Client: A glutamate sits on a strand of my target, two places along from a phenylalanine. The protein is the bacterial biotin carboxyl carrier protein of acetyl-CoA carboxylase, and the binder is a nanobody.

Target: MTRTHQIISPLPGIFYRRPAPDVAEFVAEGSEVHCGEVIGLIEVMKQFSEVTADVDGILKSFHIENEDFIEPGQVIASIETPK

Starting binder: QVQLVESGGGLVQPGGSLRLSCAASGFTFYDYRMNWVRQPPGKGLEWVSGIYVFAGFSTYADSVEGRFTIIRDNDKKMVYLQMTSLKTEDTAVYYCAKDLNPGRISRDRVRDLWSEGQGTQVTVSS

Computed backbone of the complex, before any changes:
Amino acid sequence: MTRTHQIISPLPGIFYRRPAPDVAEFVAEGSEVHCGEVIGLIEVMKQFSEVTADVDGILKSFHIENEDFIEPGQVIASIETPK
Amino acid sequence: QVQLVESGGGLVQPGGSLRLSCAASGFTFYDYRMNWVRQPPGKGLEWVSGIYVFAGFSTYADSVEGRFTIIRDNDKKMVYLQMTSLKTEDTAVYYCAKDLNPGRISRDRVRDLWSEGQGTQVTVSS
């Protein structure tokens, strides 16, 4: 069947699912994602960090909304992988 | 029509500095991460740096981090690359590039980038 891989935040901050206002989100739920692809940004004290997928698969769901606060260790997204 | 025009290259000695410029037109500049890529002599394209719209958030290849600074001016639709502490391995043609799509960003994968300019030659030599 498939396996669920979770992307965990290493940082606290504000999570962004889109690269700029009024632009499509990095990766939509249900779409294919590749290892190294940016799925979001985290802003910490006016500094940004990229959140990337570390596996290939289908981005099944985000567990946080655009511009919501995230904590270290919090699940950002689930990626469904083959087997 | 998308246009990206690079300038500012030249011959410098190791340890020197240069500032590259890129004039952009023909697309909604504010929507896209902008990038510098380079092609060393006889080698393939290599991603150097990218800069997002968000507060000028920038990222760098390991080989240039701490030495290069990417800057964007959204009002003038310009991208710059401030290079310092230049090394002979920085010798390359440098190209300005935008992501093919505003949302589908692979941090450092050049195949997902658009570049159409002639580039600007940087030569670092004694």
């Amino acid at each position: 069947m498939t396996r669920t891989h979770q992307i965990i935040s290493p940082l606290p901050g504000i999570f962004y699912r889109r690269p700029a206002p009024d632009v499509a989100e990095f990766v939509a739920e249900g779409s294919e994602v590749h290892c190294g692809e940016v799925i979001g940004l985290i802003e910490v004290m006016k500094q940004f960090s990229e959140v990337t997928a570390d596996v290939d698969g289908i981005l099944k769901s985000f567990h946080i909304e655009n511009e919501d606060f995230i904590e270290p260790g919090q699940v950002i997204a689930s990626i469904e992988t083959p087997k | 029509q998308v246009q990206l025009v690079e300038s500012g290259g030249g011959l410098v000695q190791p340890g020197g500095s240069l500032r590259l410029s890129c004039a952009a037109s023909g697309f909604t500049f504010y929507d896209y991460r902008m990038n510098w890529v380079r092609q060393p002599p006889g080698k393939g394209l290599e991603w150097v740096s990218g800069i997002y719209v968000f507060a000028g958030f920038s990222t760098y290849a390991d080989s240039v981090e701490g030495r290069f600074t990417i800057i964007r001016d959204n009002d003038k639709k310009m991208v710059y690359l401030q290079m310092t502490s230049l090394k002979t391995e920085d010798t390359a043609v440098y190209y300005c590039a935008k992501d093919l799509n505003p949302g589908r960003i692979s941090r450092d994968r050049v195949r997902d980038l658009w570049s159409e300019g002639q580039g600007t030659q940087v030569t670092v030599s004694s």

Consultant: Every structure and binding effect here is predicted; none comes from measurement. Numbering runs sequentially along each chain, with no antibody scheme. Each swap is made in the binder and judged against the template, the best design so far.

Client: Rate T59Y, just past CDR2, as positive, negative or null for affinity.

Consultant: Negative, the predictions say. The starting binder has no dependable placement on the target, so its contacts are unknown. The same goes for this variant, which leaves the cost of the larger side chain unexplained.

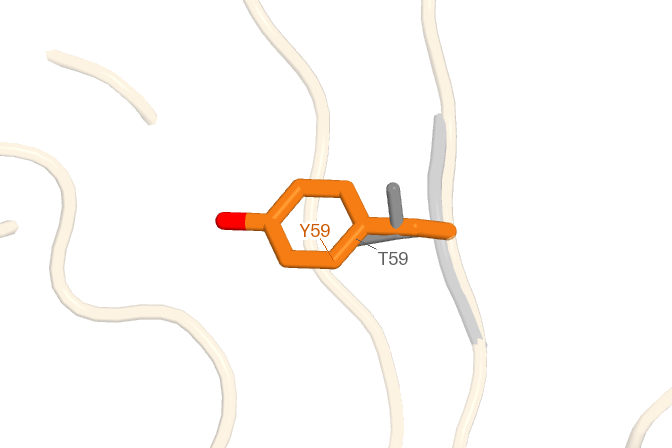
T59Y, with the old binder laid onto the new pose, the old side chain gray and the new orange; target residues, blue in close-ups, are too distant to draw. The close-ups each come from a single predicted structure, whose polar contacts are dashed; the description keeps to bonds found in a majority of the models.

Client: Gain, loss or no change from Y52L, in CDR2?

Consultant: A predicted loss. Leucine gives up both the aromatic ring and the hydroxyl, but without a reliable pose I cannot say which matters.

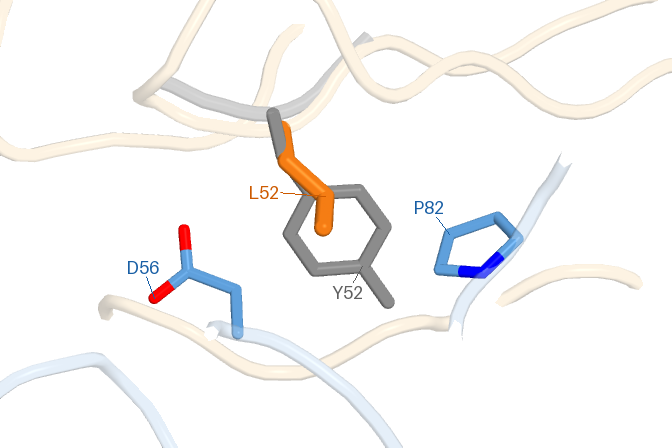
Y52L, with the old binder laid onto the new pose, and target D56 and P82.

Client: How does P102Y, in CDR3, affect recognition of the target?

Consultant: Recognition is expected to suffer. Proline restricts the backbone, so replacing it may loosen the loop, though neither residue has trustworthy contacts.

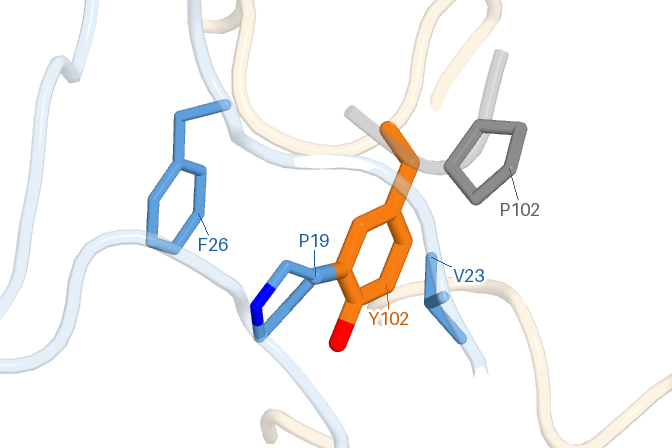
P102Y with target P19, V23 and F26.

Client: Does R107K, also in CDR3, bring stronger binding than the template's?

Consultant: No; predicted binding roughly matches it. The placement stays uncertain, but lysine keeps the positive charge, which may be enough here.

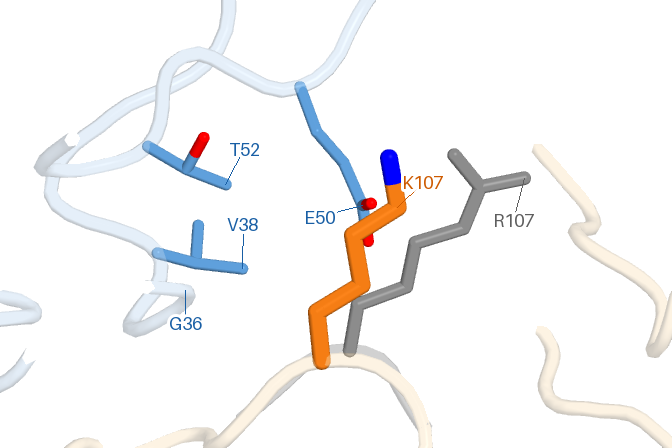
R107K with target G36, V38, E50 and T52.

Client: Is the Y52F version a better binder than the template?

Consultant: No, it is predicted to be poorer. The ring survives and only the hydroxyl goes, suggesting that this group matters, although no partner can be assigned to it.

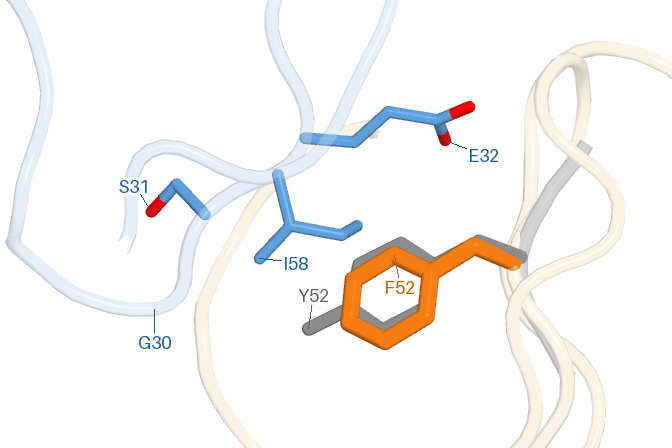
Y52F, with the old binder laid onto the new pose, and target G30, S31, E32 and I58.

Client: True or false: R107Q would outperform the template.

Consultant: False, it is expected to underperform. Glutamine is polar but neutral. Set beside the tolerated lysine, that points to a need for positive charge, an inference with no settled pose behind it.

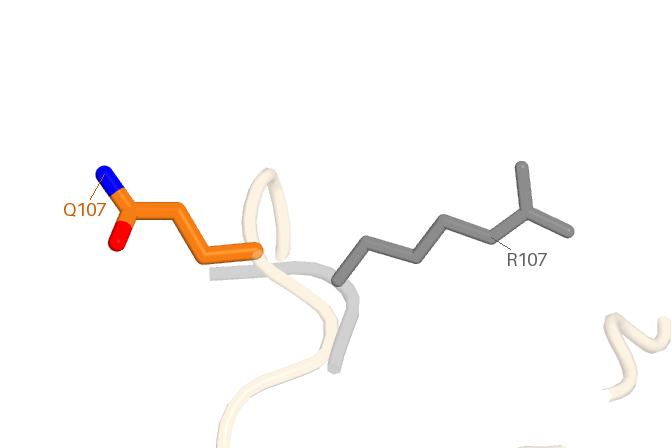
R107Q, with the old binder laid onto the new pose and no target residue near enough to draw.

Client: How would you rate F54I, in CDR2, for affinity?

Consultant: Negative, by prediction. Isoleucine is hydrophobic too, but its branched shape may be a poor substitute for a flat ring. The contacts are too uncertain to confirm that.

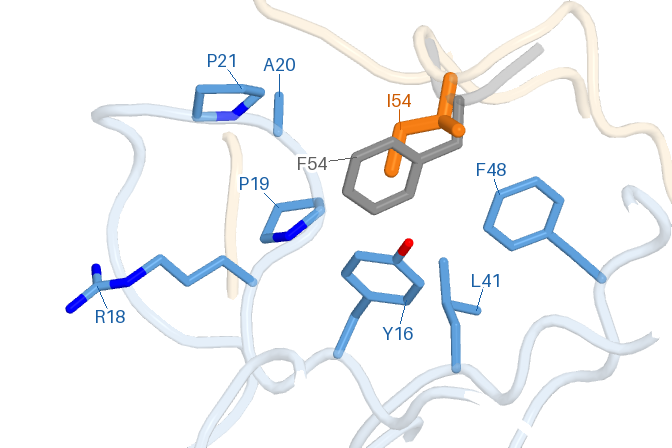
F54I with target residues including P19, A20, P21 and F48.

Client: Gain, loss or no change from G103L, in CDR3?

Consultant: A computed loss, again without a dependable pose. Glycine permits turns that other residues resist, so leucine may strain the loop.

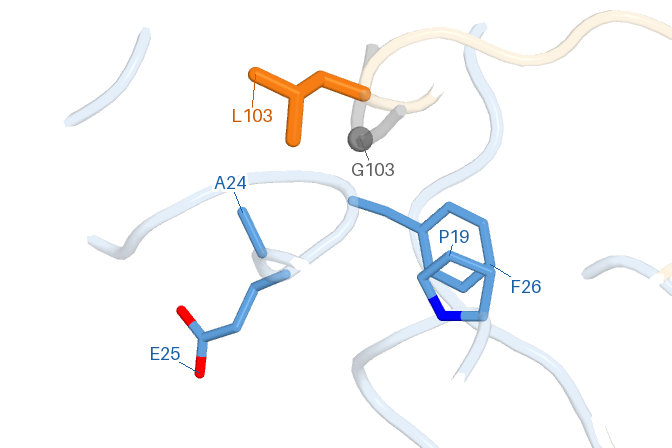
G103L with target P19, A24, E25 and F26.

Client: What does Y30F, in CDR1, do to recognition?

Consultant: Modelled recognition looks essentially the same. This hydroxyl seems dispensable in the starting binder, which remains the template, its placement still unresolved.

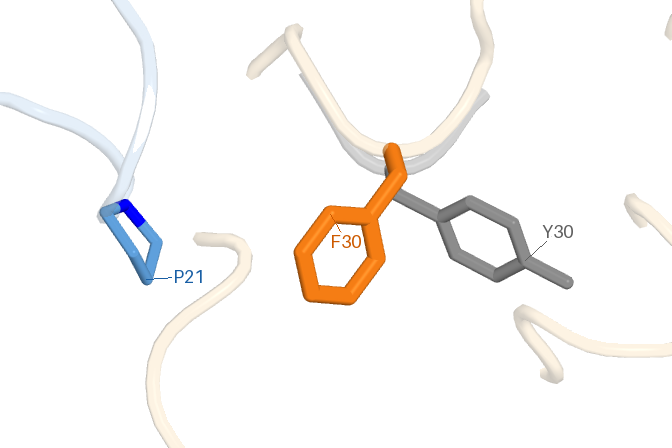
Y30F with target P21.

Client: Does A55V, at a CDR2 alanine with no assignable contacts, strengthen binding?

Consultant: Yes, stronger binding is predicted. The binder now takes a credible pose, with V55 against target F48. The added methyl groups probably cover that strand's hydrophobic ring better than alanine can. A55V joins the template.

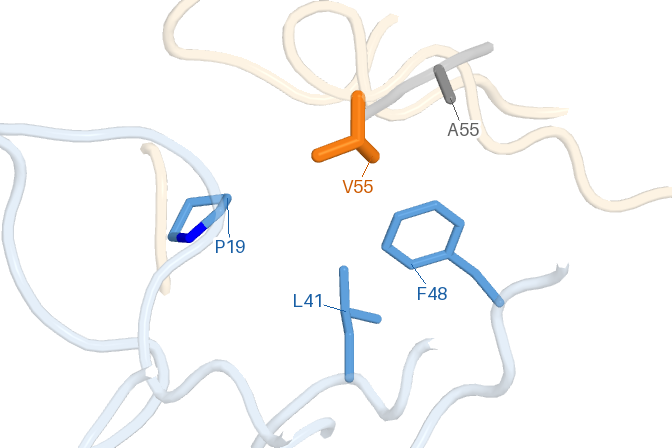
A55V with target P19, L41 and F48.

Client: In this template, binder P102 rests on target V23. Is the P102V version a better binder?

Consultant: No, it is modelled as poorer. Valine touches target P19 as well as V23, so contacts alone do not explain it. Tyrosine also falls short here, which fits a role for proline in shaping CDR3.

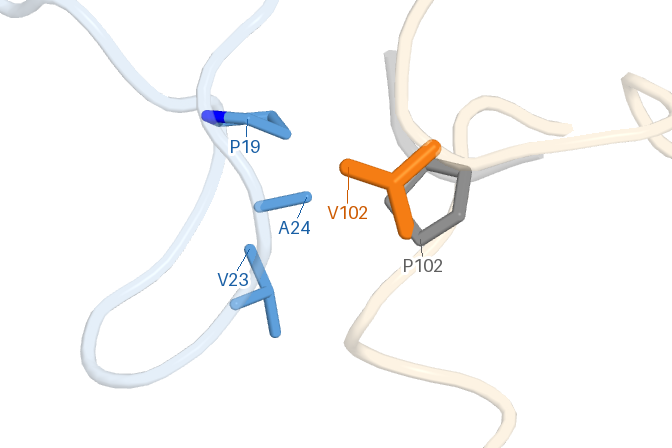
P102V with target P19, V23 and A24.

Client: True or false: V55W, replacing the valine against target F48, would outperform the template.

Consultant: False, the predictions have them about tied. Tryptophan keeps that contact, reaches target Y16 and hydrogen-bonds to the backbone of target P19. Perhaps covering F48 is what counts, and valine already does so. Valine stays.

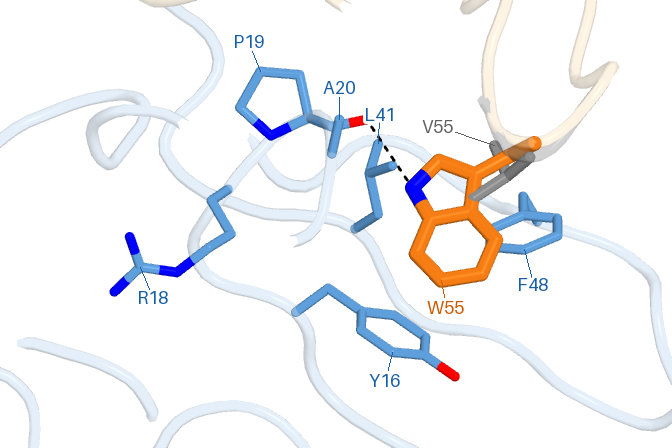
V55W with target residues including Y16, P19 and F48.

Client: Binder I105, in CDR3, lies against target F26 and V38 and forms a backbone-to-backbone hydrogen bond with V38. Rate I105G.

Consultant: Negative for predicted affinity, and the pose becomes unreliable. Glycine could still make the backbone bond, but it has no side chain to bury, and its flexibility probably makes the pairing harder to hold.

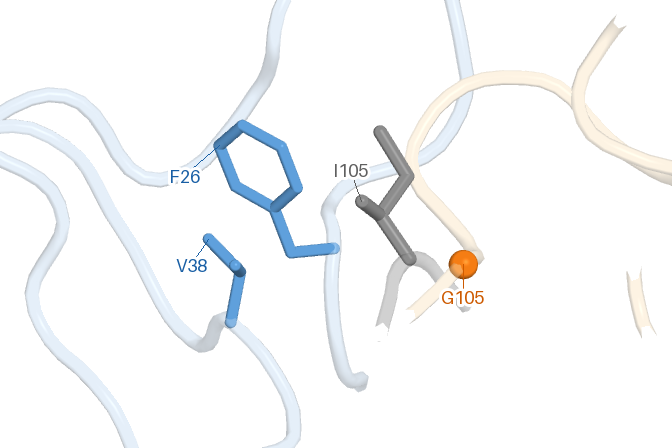
I105G with target F26 and V38.

Client: Gain, loss or no change from I105P, at that same contact with target F26 and V38?

Consultant: A large predicted loss, with no convincing placement left. Proline lacks the amide hydrogen that backbone pairing uses and forces a bend. It probably disrupts both the bond to target V38 and the hydrophobic fit.

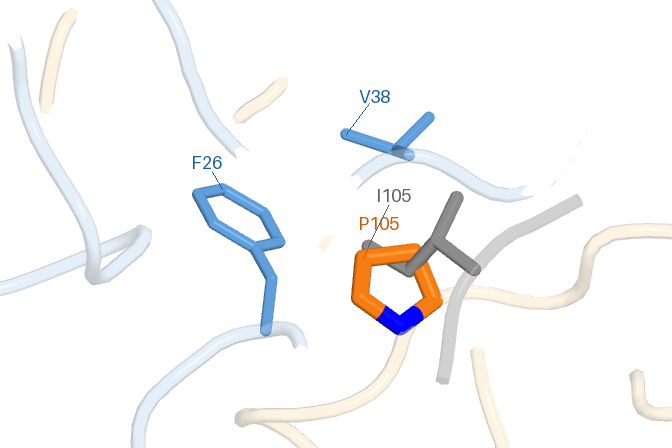
I105P with target F26 and V38.

Client: Next door, binder S106 only grazes target G36 and E37. How does S106R affect recognition?

Consultant: Predicted recognition improves. Arginine lies along target H34 and E37 and hydrogen-bonds to H34. Its reach and positive charge plausibly suit this acidic loop, even though binder R107 loses its packing against target E50. S106R is carried forward with A55V.

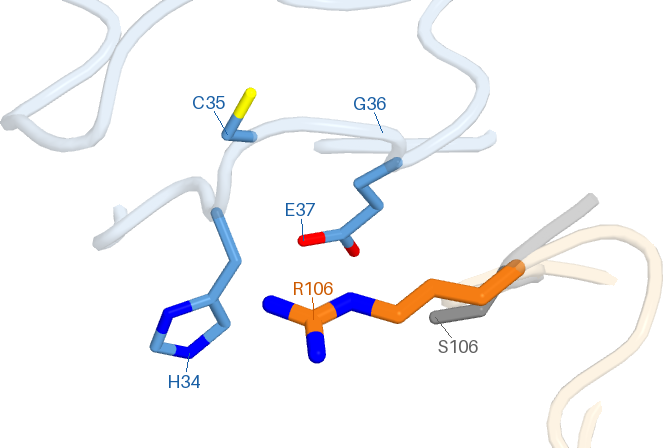
S106R with target H34, C35, G36 and E37.

Client: Binder Y52 now nestles among target F26, L41 and E50, hydrogen-bonding to E50. Does Y52F strengthen binding on this template?

Consultant: No, computed binding weakens sharply, and the pose is no longer trustworthy. Phenylalanine cannot make that bond and may leave the glutamate partly buried without its partner. That would also fit the earlier rounds at this position, since both remove the hydroxyl.

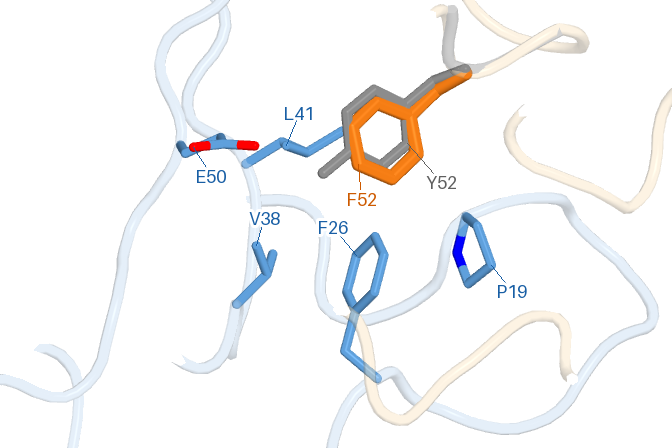
Y52F with target residues including F26, L41 and E50.

Client: Binder F54 sits against target A20 and P21. Is the F54L version a better binder?

Consultant: No, it is predicted to be far poorer, with no secure placement. Aromatic faces stack well on proline rings, and neither leucine here nor isoleucine earlier offers one. Hydrophobicity alone seems insufficient.

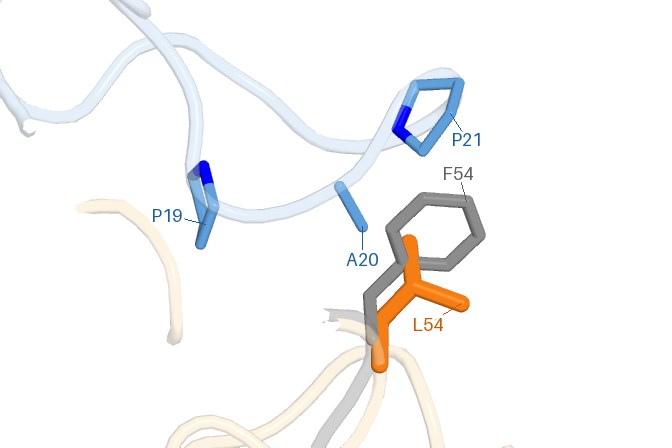
F54L with target P19, A20 and P21.

Client: Binder D31, in CDR1, touches target V23. True or false: D31W would outperform the template.

Consultant: True, it is expected to. Tryptophan covers target D22 and V23 and hydrogen-bonds to D22. Binder Y30 also gains contact with target A20 and D22, including a hydrogen bond to D22, while binder R106 loses its bond to target H34. Removing a negative charge near an aspartate and adding a broad ring may both help. The swap is kept.

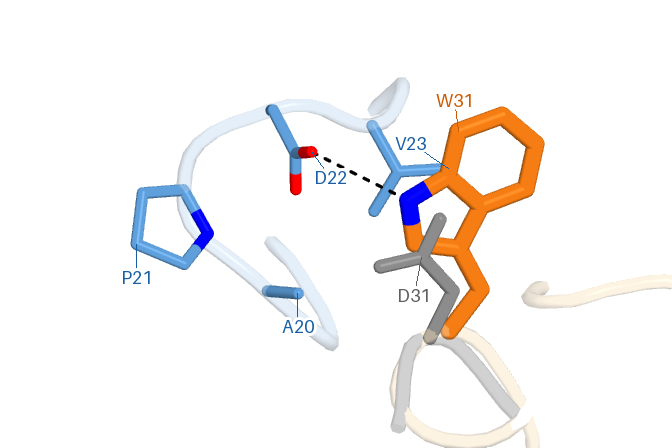
D31W with target A20, P21, D22 and V23.

Client: Which design comes out best overall?

Consultant: The one carrying D31W, A55V and S106R. Its predicted binding is far better than the starting binder's, though confidence in the modelled interface is only moderate.

Final binder: QVQLVESGGGLVQPGGSLRLSCAASGFTFYWYRMNWVRQPPGKGLEWVSGIYVFVGFSTYADSVEGRFTIIRDNDKKMVYLQMTSLKTEDTAVYYCAKDLNPGRIRRDRVRDLWSEGQGTQVTVSS

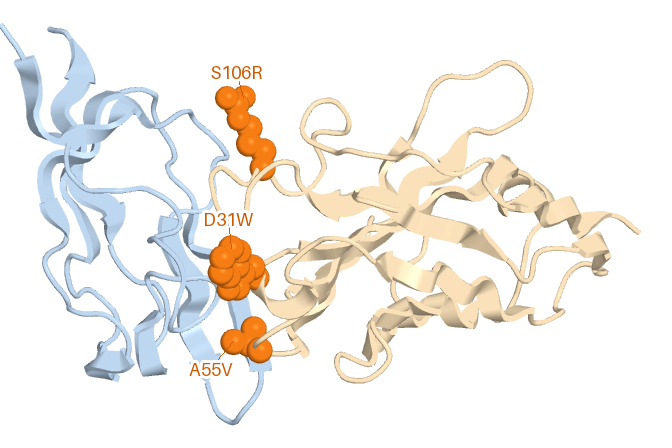
The whole final complex, target pale blue and binder pale orange, with side chains that differ from the start as orange spheres.

Client: What does this target want from a binder?

Consultant: The predictions favor hydrophobic cover alongside polar partners for its acidic residues. In CDR2, that means tyrosine at 52 bonding to target E50, phenylalanine at 54 against target A20 and P21, and valine or tryptophan at 55 on target F48. Binder F57 also lies across target L41 and F48 through E50, though no swap tests it.

In CDR3, they favor proline at 102, glycine at 103, and isoleucine at 105, packed against target F26 and paired by backbone with target V38. Arginine suits 106, beside target H34 and E37, and a positive charge suits 107, whose arginine forms a salt bridge with target E50. Binder R104, also untested, bonds to the backbones of target F26 and E32 and forms a salt bridge with target E37. In CDR1, they favor tryptophan at 31, which joins binder Y30 in bonding to target D22.

They disfavor removing the hydroxyl at 52, the aromatic ring at 54 or the charge at 107, along with tyrosine at 59 and glycine or proline at 105. Extra contacts alone are no reason to keep a swap: V55W and P102V both add some without improving predicted binding.